# Pairing with a strand of a Corynebacterium ligase

A strand at the edge of a sheet poses a double chemical problem. Its backbone needs hydrogen bond partners, while its oily side chains need cover from water, and a binder has to supply both without stranding nearby charges. Here the strand belongs to a biotin/lipoate A/B protein ligase family protein from Corynebacterium, and the sequence may represent just one domain.

The target: MFTTTLWRLTSHDPLRNLAFERYLFDSLGHKEAAVLMWRNNPAVMVGRAQNPWYEANTEFLHSHNIPLFRRISGGGTVYHDLGNLNFTFMA

The starting minibinder, 86 residues long: MEQVFPLSELRPLSISFRLPEEDKRRVYEAFEEIFRTMDVEAIVVRISYDPERGVYRLVIDFIDADGNVMRLEAEGPEAEMDVERR

All structures and outcomes here are computed, so every shift in binding is a model's prediction and not a measurement.

The binder's second strand pairs with the target's Leu85 to Phe89. Its first helix lies over the target's Leu6, Val35 and Met37, and its sixth strand reaches the target's Arg48 and Arg71. Each step applies changes to the parent, the best design so far.

## The paired strand and its neighbors

Does combining p.Leu19Arg and p.Val83Ile make a stronger or weaker binder than the parent? Weaker, the model predicts. The binder's Leu19, in the loop after the paired strand, rests against the target's Leu85 and makes a backbone hydrogen bond with its Gly83. Arginine loses both and only grazes that glycine. Position 83, on the binder's sixth strand, has little contact either way. Losing the oily loop contact is the likelier cause, though the changes are not separated.

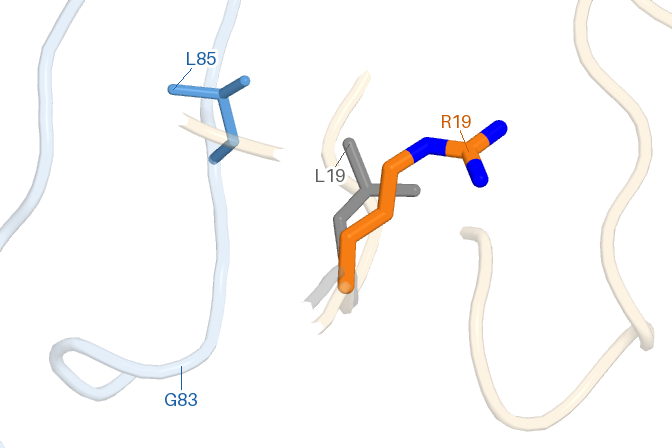
The p.Leu19Arg change beside target Gly83 and Leu85, with the old side chain gray, the new one orange and target residues blue. Here and below, any dashes link polar atoms that lie close in one sampled model; the text goes by what most predictions agree on, which may be fewer bonds.

Is it true that a variant with p.Arg11His, p.Ile15Met and p.Glu84Pro binds about as well as the parent? No, predicted binding is worse. In the parent, Arg11 leans on the target's Phe25, Ile15 pairs with and packs against its Phe87, and Glu84 forms a salt bridge with its Arg48. The variant has no reliable placement. Proline removes a charge and suits strands poorly, but any of these changes could contribute.

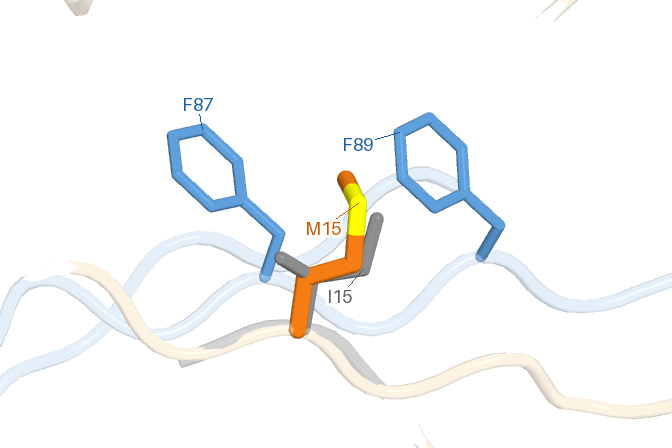
The p.Ile15Met change with target Phe87 and Phe89.

Does p.Ile43Ala do anything to binding? Yes, it is expected to weaken it. Ile43, on the binder's third strand, helps cover the target's Phe89. With alanine, the model cannot settle on a complex. A lone methyl group probably leaves a hollow beside the ring.

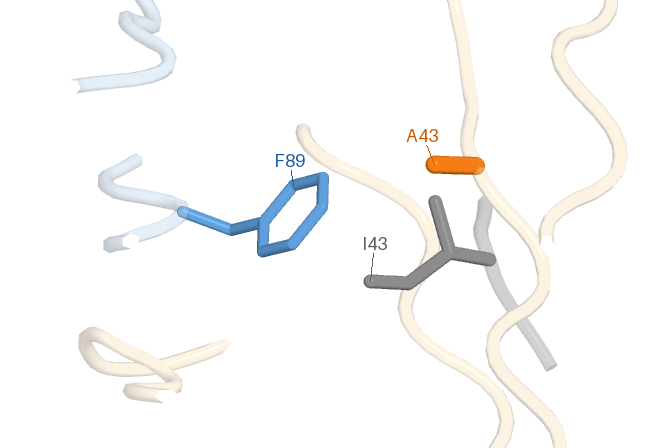
The p.Ile43Ala change with target Phe89.

Should we worry about p.Leu10Val together with p.Ile43Phe? Yes, binding is predicted to worsen. The binder's loop residue Leu10 touches the target's Phe89, Met90 and Ala91, so both changes alter the cover around the same ring. The docking is again uncertain. Position 43 may need a close fit, with alanine too small and phenylalanine too bulky, although the shorter Val10 could also be responsible here.

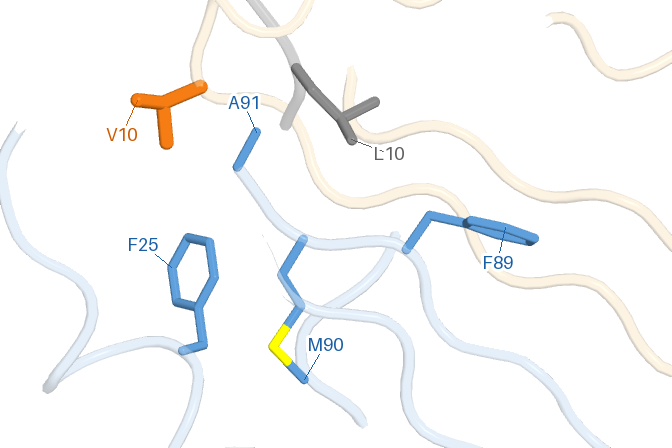
The p.Leu10Val change with target Phe25, Phe89, Met90 and Ala91.

Is the p.Ile15Lys variant stronger or weaker than the parent? It is modelled as weaker. The binder's Ile15 sits mid-strand against the target's Phe87, and lysine there yields no dependable arrangement. The likely cost is burying a charge in an oily spot, while giving up a branched side chain that favors strands.

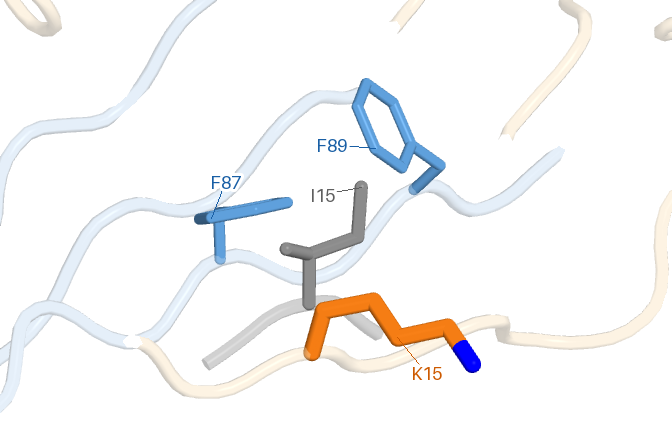
The p.Ile15Lys change with target Phe87 and Phe89.

## The helix and the polar rim

True or false: p.Glu32Asp, p.Glu41Arg and p.Glu84His together leave binding about where it is? True, by the prediction. On the binder's helix, position 32 trades contact with the target's Leu6 for a salt bridge with its Arg8. His84 gives up the bridge to the target's Arg48 and lies against its Ile72 and Ser73. Position 41, on the third strand, only brushes the target's N-terminus before and after. Gains and losses may cancel, and the parent stays.

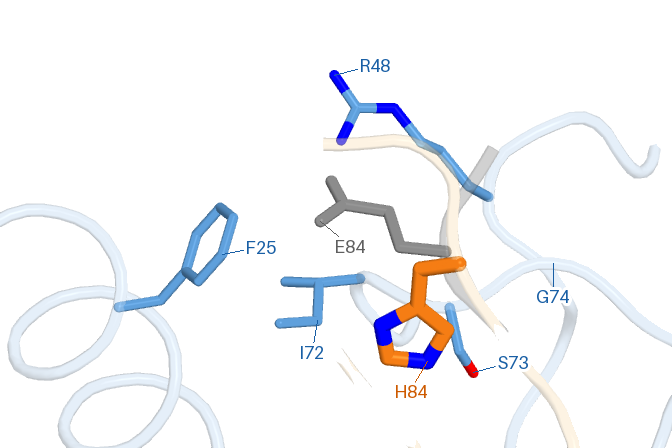
The p.Glu84His change with target Arg48, Ile72 and Ser73.

Do p.Arg18Asn, p.Tyr28Arg and p.Phe35Leu have any joint effect? Yes, they weaken predicted binding sharply. The parent's Arg18 forms a salt bridge with the target's Asp81 and a hydrogen bond with its Asn84. On the helix, Tyr28 lies across the target's Arg8, Met37 and Leu85, while Phe35 meets its Thr4 and Val35. No convincing complex emerges. Placing arginine near the target's own arginines looks unfavorable, but the blame cannot be divided.

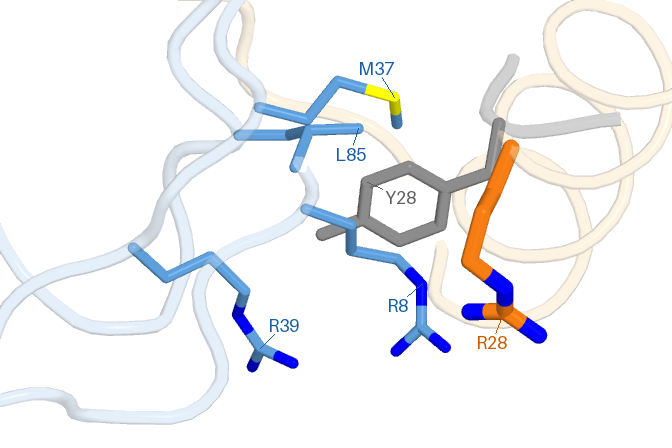
The p.Tyr28Arg change with target Arg8, Met37, Arg39 and Leu85.

Is p.Tyr28Ser cause for concern? Yes, computed binding declines. Serine keeps contact with the target's Met37 but no longer reaches its Arg8 or Leu85. The binder's Ile60 and Phe62 also lose touch with the target's Phe89. This suggests that the broad, uncharged ring helps seat the helix, a job neither serine nor arginine suits.

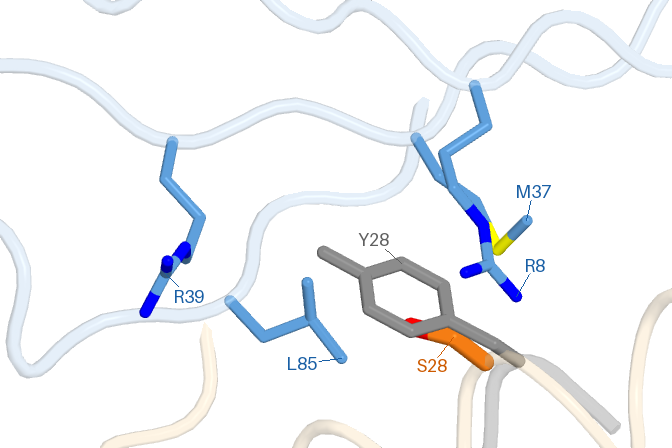
The p.Tyr28Ser change with target Arg8, Met37, Arg39 and Leu85.

Does p.Ser14Glu give a stronger or weaker binder? Neither, as it is predicted to be about on par. The binder's Ser14, on the paired strand, hydrogen bonds to the target's Thr88. Glutamate instead touches the target's Trp38, bonds to its Ser73 and forms a salt bridge with its Arg71. It also approaches the target's negatively charged Glu21, which may offset those gains. The parent is unchanged.

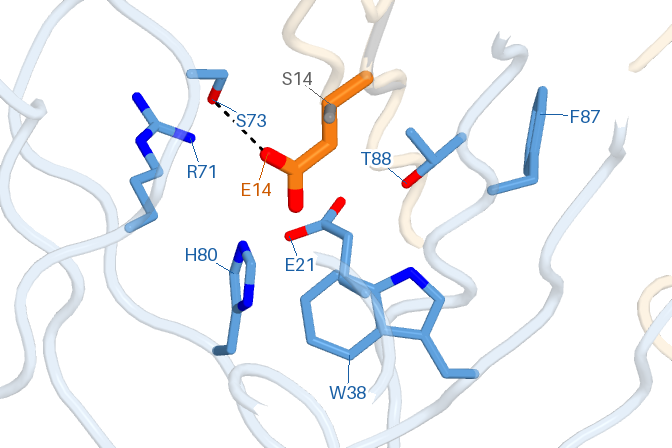
The p.Ser14Glu change with target Glu21, Trp38, Arg71, Ser73 and Thr88.

Is it fair to say that the p.Phe35Gln variant and the parent bind about equally? No, the variant is predicted to bind better. Phenylalanine rests on the target's Thr4 and Val35, whereas glutamine lies against its Leu6 and hydrogen bonds to that residue's backbone. Along the helix, the binder's Tyr28 gains a bond to the target's Arg39, and Phe31 gains contact with the target's Trp7 and Arg8 while leaving its Phe87. An amide can satisfy exposed backbone as a hydrocarbon cannot, which plausibly explains the gain. The new parent carries Gln35.

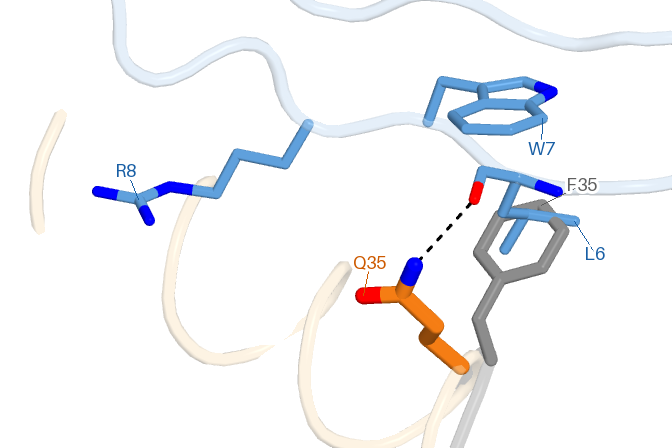
The p.Phe35Gln change with target Leu6, Trp7 and Arg8, the old binder laid onto the new pose.

## The aromatic core and its borders

Does the combination of p.Ile15Ala, p.Arg18Lys and p.Phe31Leu affect binding? Yes, the model expects it to be far weaker. These changes trim the side chain on the target's Phe87, alter the partner of its Asp81, and remove the helix ring spanning its Leu6, Trp7, Arg8, Val35 and Met37. The variant cannot be placed with confidence. Lost oily bulk is a reasonable suspect, though no change is tested alone.

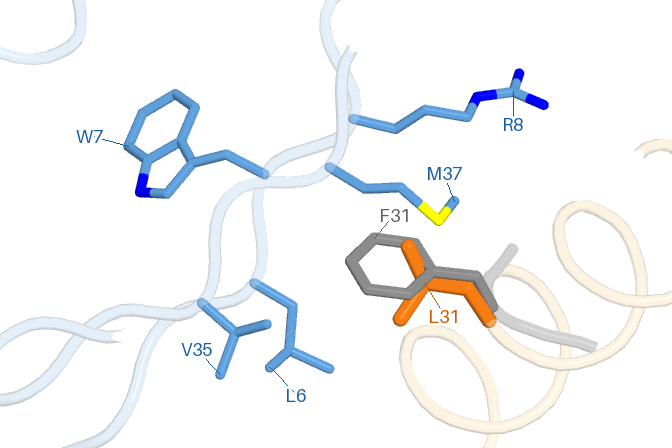
The p.Phe31Leu change with target Leu6, Trp7, Arg8, Val35 and Met37.

Might p.Ile15Leu, p.Val40Ile and p.Ala42Leu harm binding? Yes, the prediction is worse. Leu15 keeps the backbone bond to the target's Phe87, but its side chain shifts to the target's Phe89. In the binder's loop, Ile40 still touches the target's Thr4 and Leu6, yet both it and neighboring Glu41 lose backbone bonds to that threonine. Position 42 goes from faint contact to nothing consistent. Even conservative swaps can apparently disturb backbone pairing.

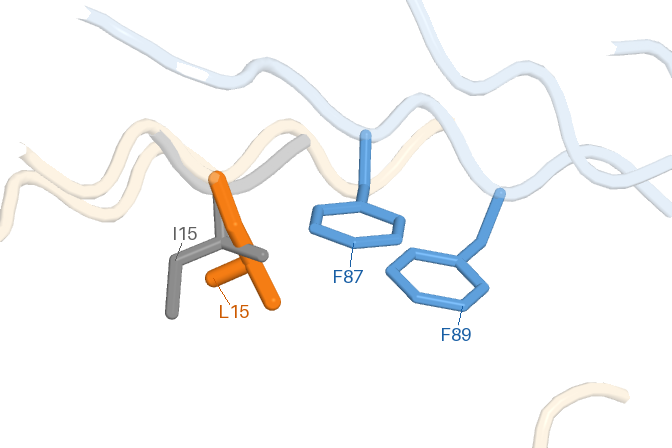
The p.Ile15Leu change with target Phe87 and Phe89.

With p.Lys24Ile and p.Asp82His, is the binder stronger or weaker? Stronger, according to the model. The helix residue Lys24 holds a positive charge near the target's Arg39. Isoleucine removes that repulsion, keeps contact with the target's Arg39 and Leu85, and adds its Gly83. On the sixth strand, His82 replaces a salt bridge to the target's Arg71 with packing and a hydrogen bond, and also bonds to the backbone of its Gly74. The binder's Glu84 regains its bridge to the target's Arg48. Either change could be helping, and both pass into the parent.

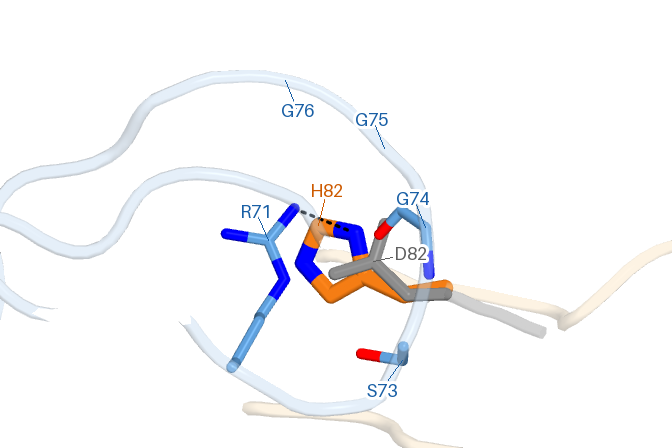
The p.Asp82His change with target Arg71, Ser73, Gly74 and Gly75.

True or false: p.Leu58Ile binds about as well as the parent? False, its computed binding is worse. From the binder's fourth strand, Leu58 reaches the target's Phe87 and Phe89. Isoleucine merely skims the former, and the binder's Ile15 shifts from one ring to the other. The side chains are the same size, so branching nearer the backbone probably spoils the fit.

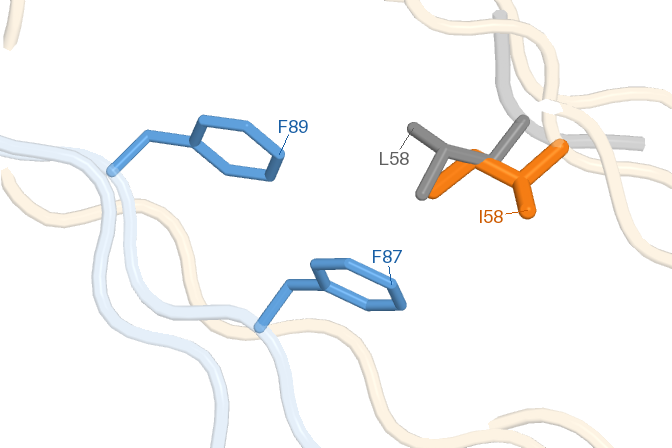
The p.Leu58Ile change with target Phe87 and Phe89.

Do p.Glu32Pro, p.Val45Lys and p.Glu80Ala make any difference together? Yes, predicted binding falls steeply. In the parent, Glu32 forms a salt bridge with the target's Arg8, Val45 touches its Phe89, and Glu80 meets its Val78 and hydrogen bonds to its His80. The model finds no trustworthy fit. Proline in a helix, charge in the core and a lost hydrogen bond are all plausible causes.

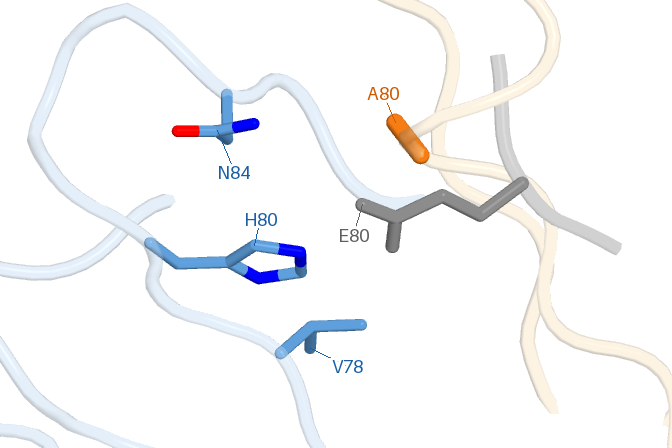
The p.Glu80Ala change with target Val78, His80 and Asn84, the variant laid onto the parent's pose.

Should p.Pro12Leu, p.Ser14Glu and p.Ile15Val worry us? No, they are expected to enhance binding. All lie on the paired strand. Leu12 keeps proline's contacts with the target's Phe25 and Ile72 and adds its Ser73. Glu14 turns serine's faint contacts into a bond to that Ser73 and packing on the target's Thr88, though it sits near the target's Glu21. Val15 preserves both pairing and packing with the target's Phe87, and the binder's Arg11 gains a backbone bond to the target's Ala91. Replacing proline may help the strand extend, but the credit belongs to the set, which is carried forward.

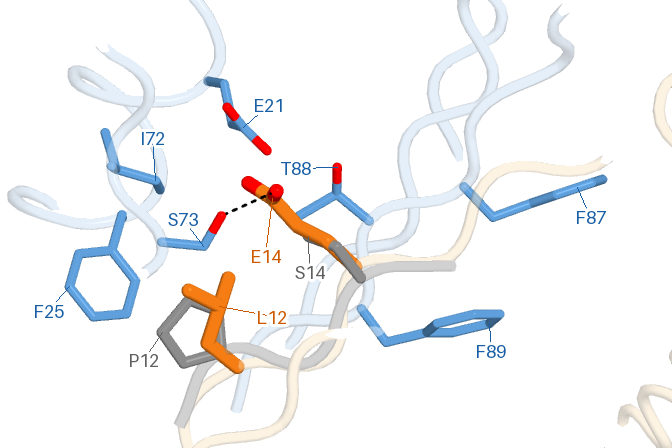
The p.Pro12Leu and p.Ser14Glu changes with target Glu21, Phe25, Ile72, Ser73 and Thr88.

## What the surface asks for

The best design combines p.Pro12Leu, p.Ser14Glu, p.Ile15Val, p.Lys24Ile, p.Phe35Gln and p.Asp82His. It is predicted to bind far better than the start, with a confidently modelled interface.

Its sequence: MEQVFPLSELRLLEVSFRLPEEDIRRVYEAFEEIQRTMDVEAIVVRISYDPERGVYRLVIDFIDADGNVMRLEAEGPEAEMHVERR

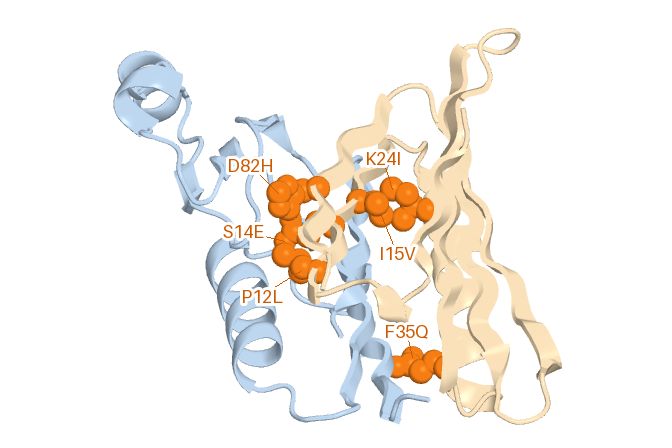
The whole final complex, with the target pale blue, the binder pale orange and side chains that differ from the start as orange spheres.

The predictions favor a binder that pairs its backbone along the target's Gly83 to Ala91 and fits closely around the target's Phe87 and Phe89. On the binder, that means valine or isoleucine at 15, isoleucine at 43 and leucine at 58, with Leu19 and Val45 retained. The helix does best with aromatic Tyr28 and Phe31 over the target's Met37, and with Gln35 offering a hydrogen bond to the backbone of the target's Leu6.

Around the rim, the favored design keeps Arg18 for the target's Asp81 and Glu80 for its His80. Leu12, uncharged Ile24 and hydrogen bonding His82 are supported only as parts of combinations, while positions 14 and 84 appear to tolerate more than one polar side chain. The predictions argue against charge or cavities beside the target's phenylalanines and against shrinking the binder's Tyr28. More tentatively, they disfavor positive charge near the target's Arg39 and proline within the contacting helix or strands.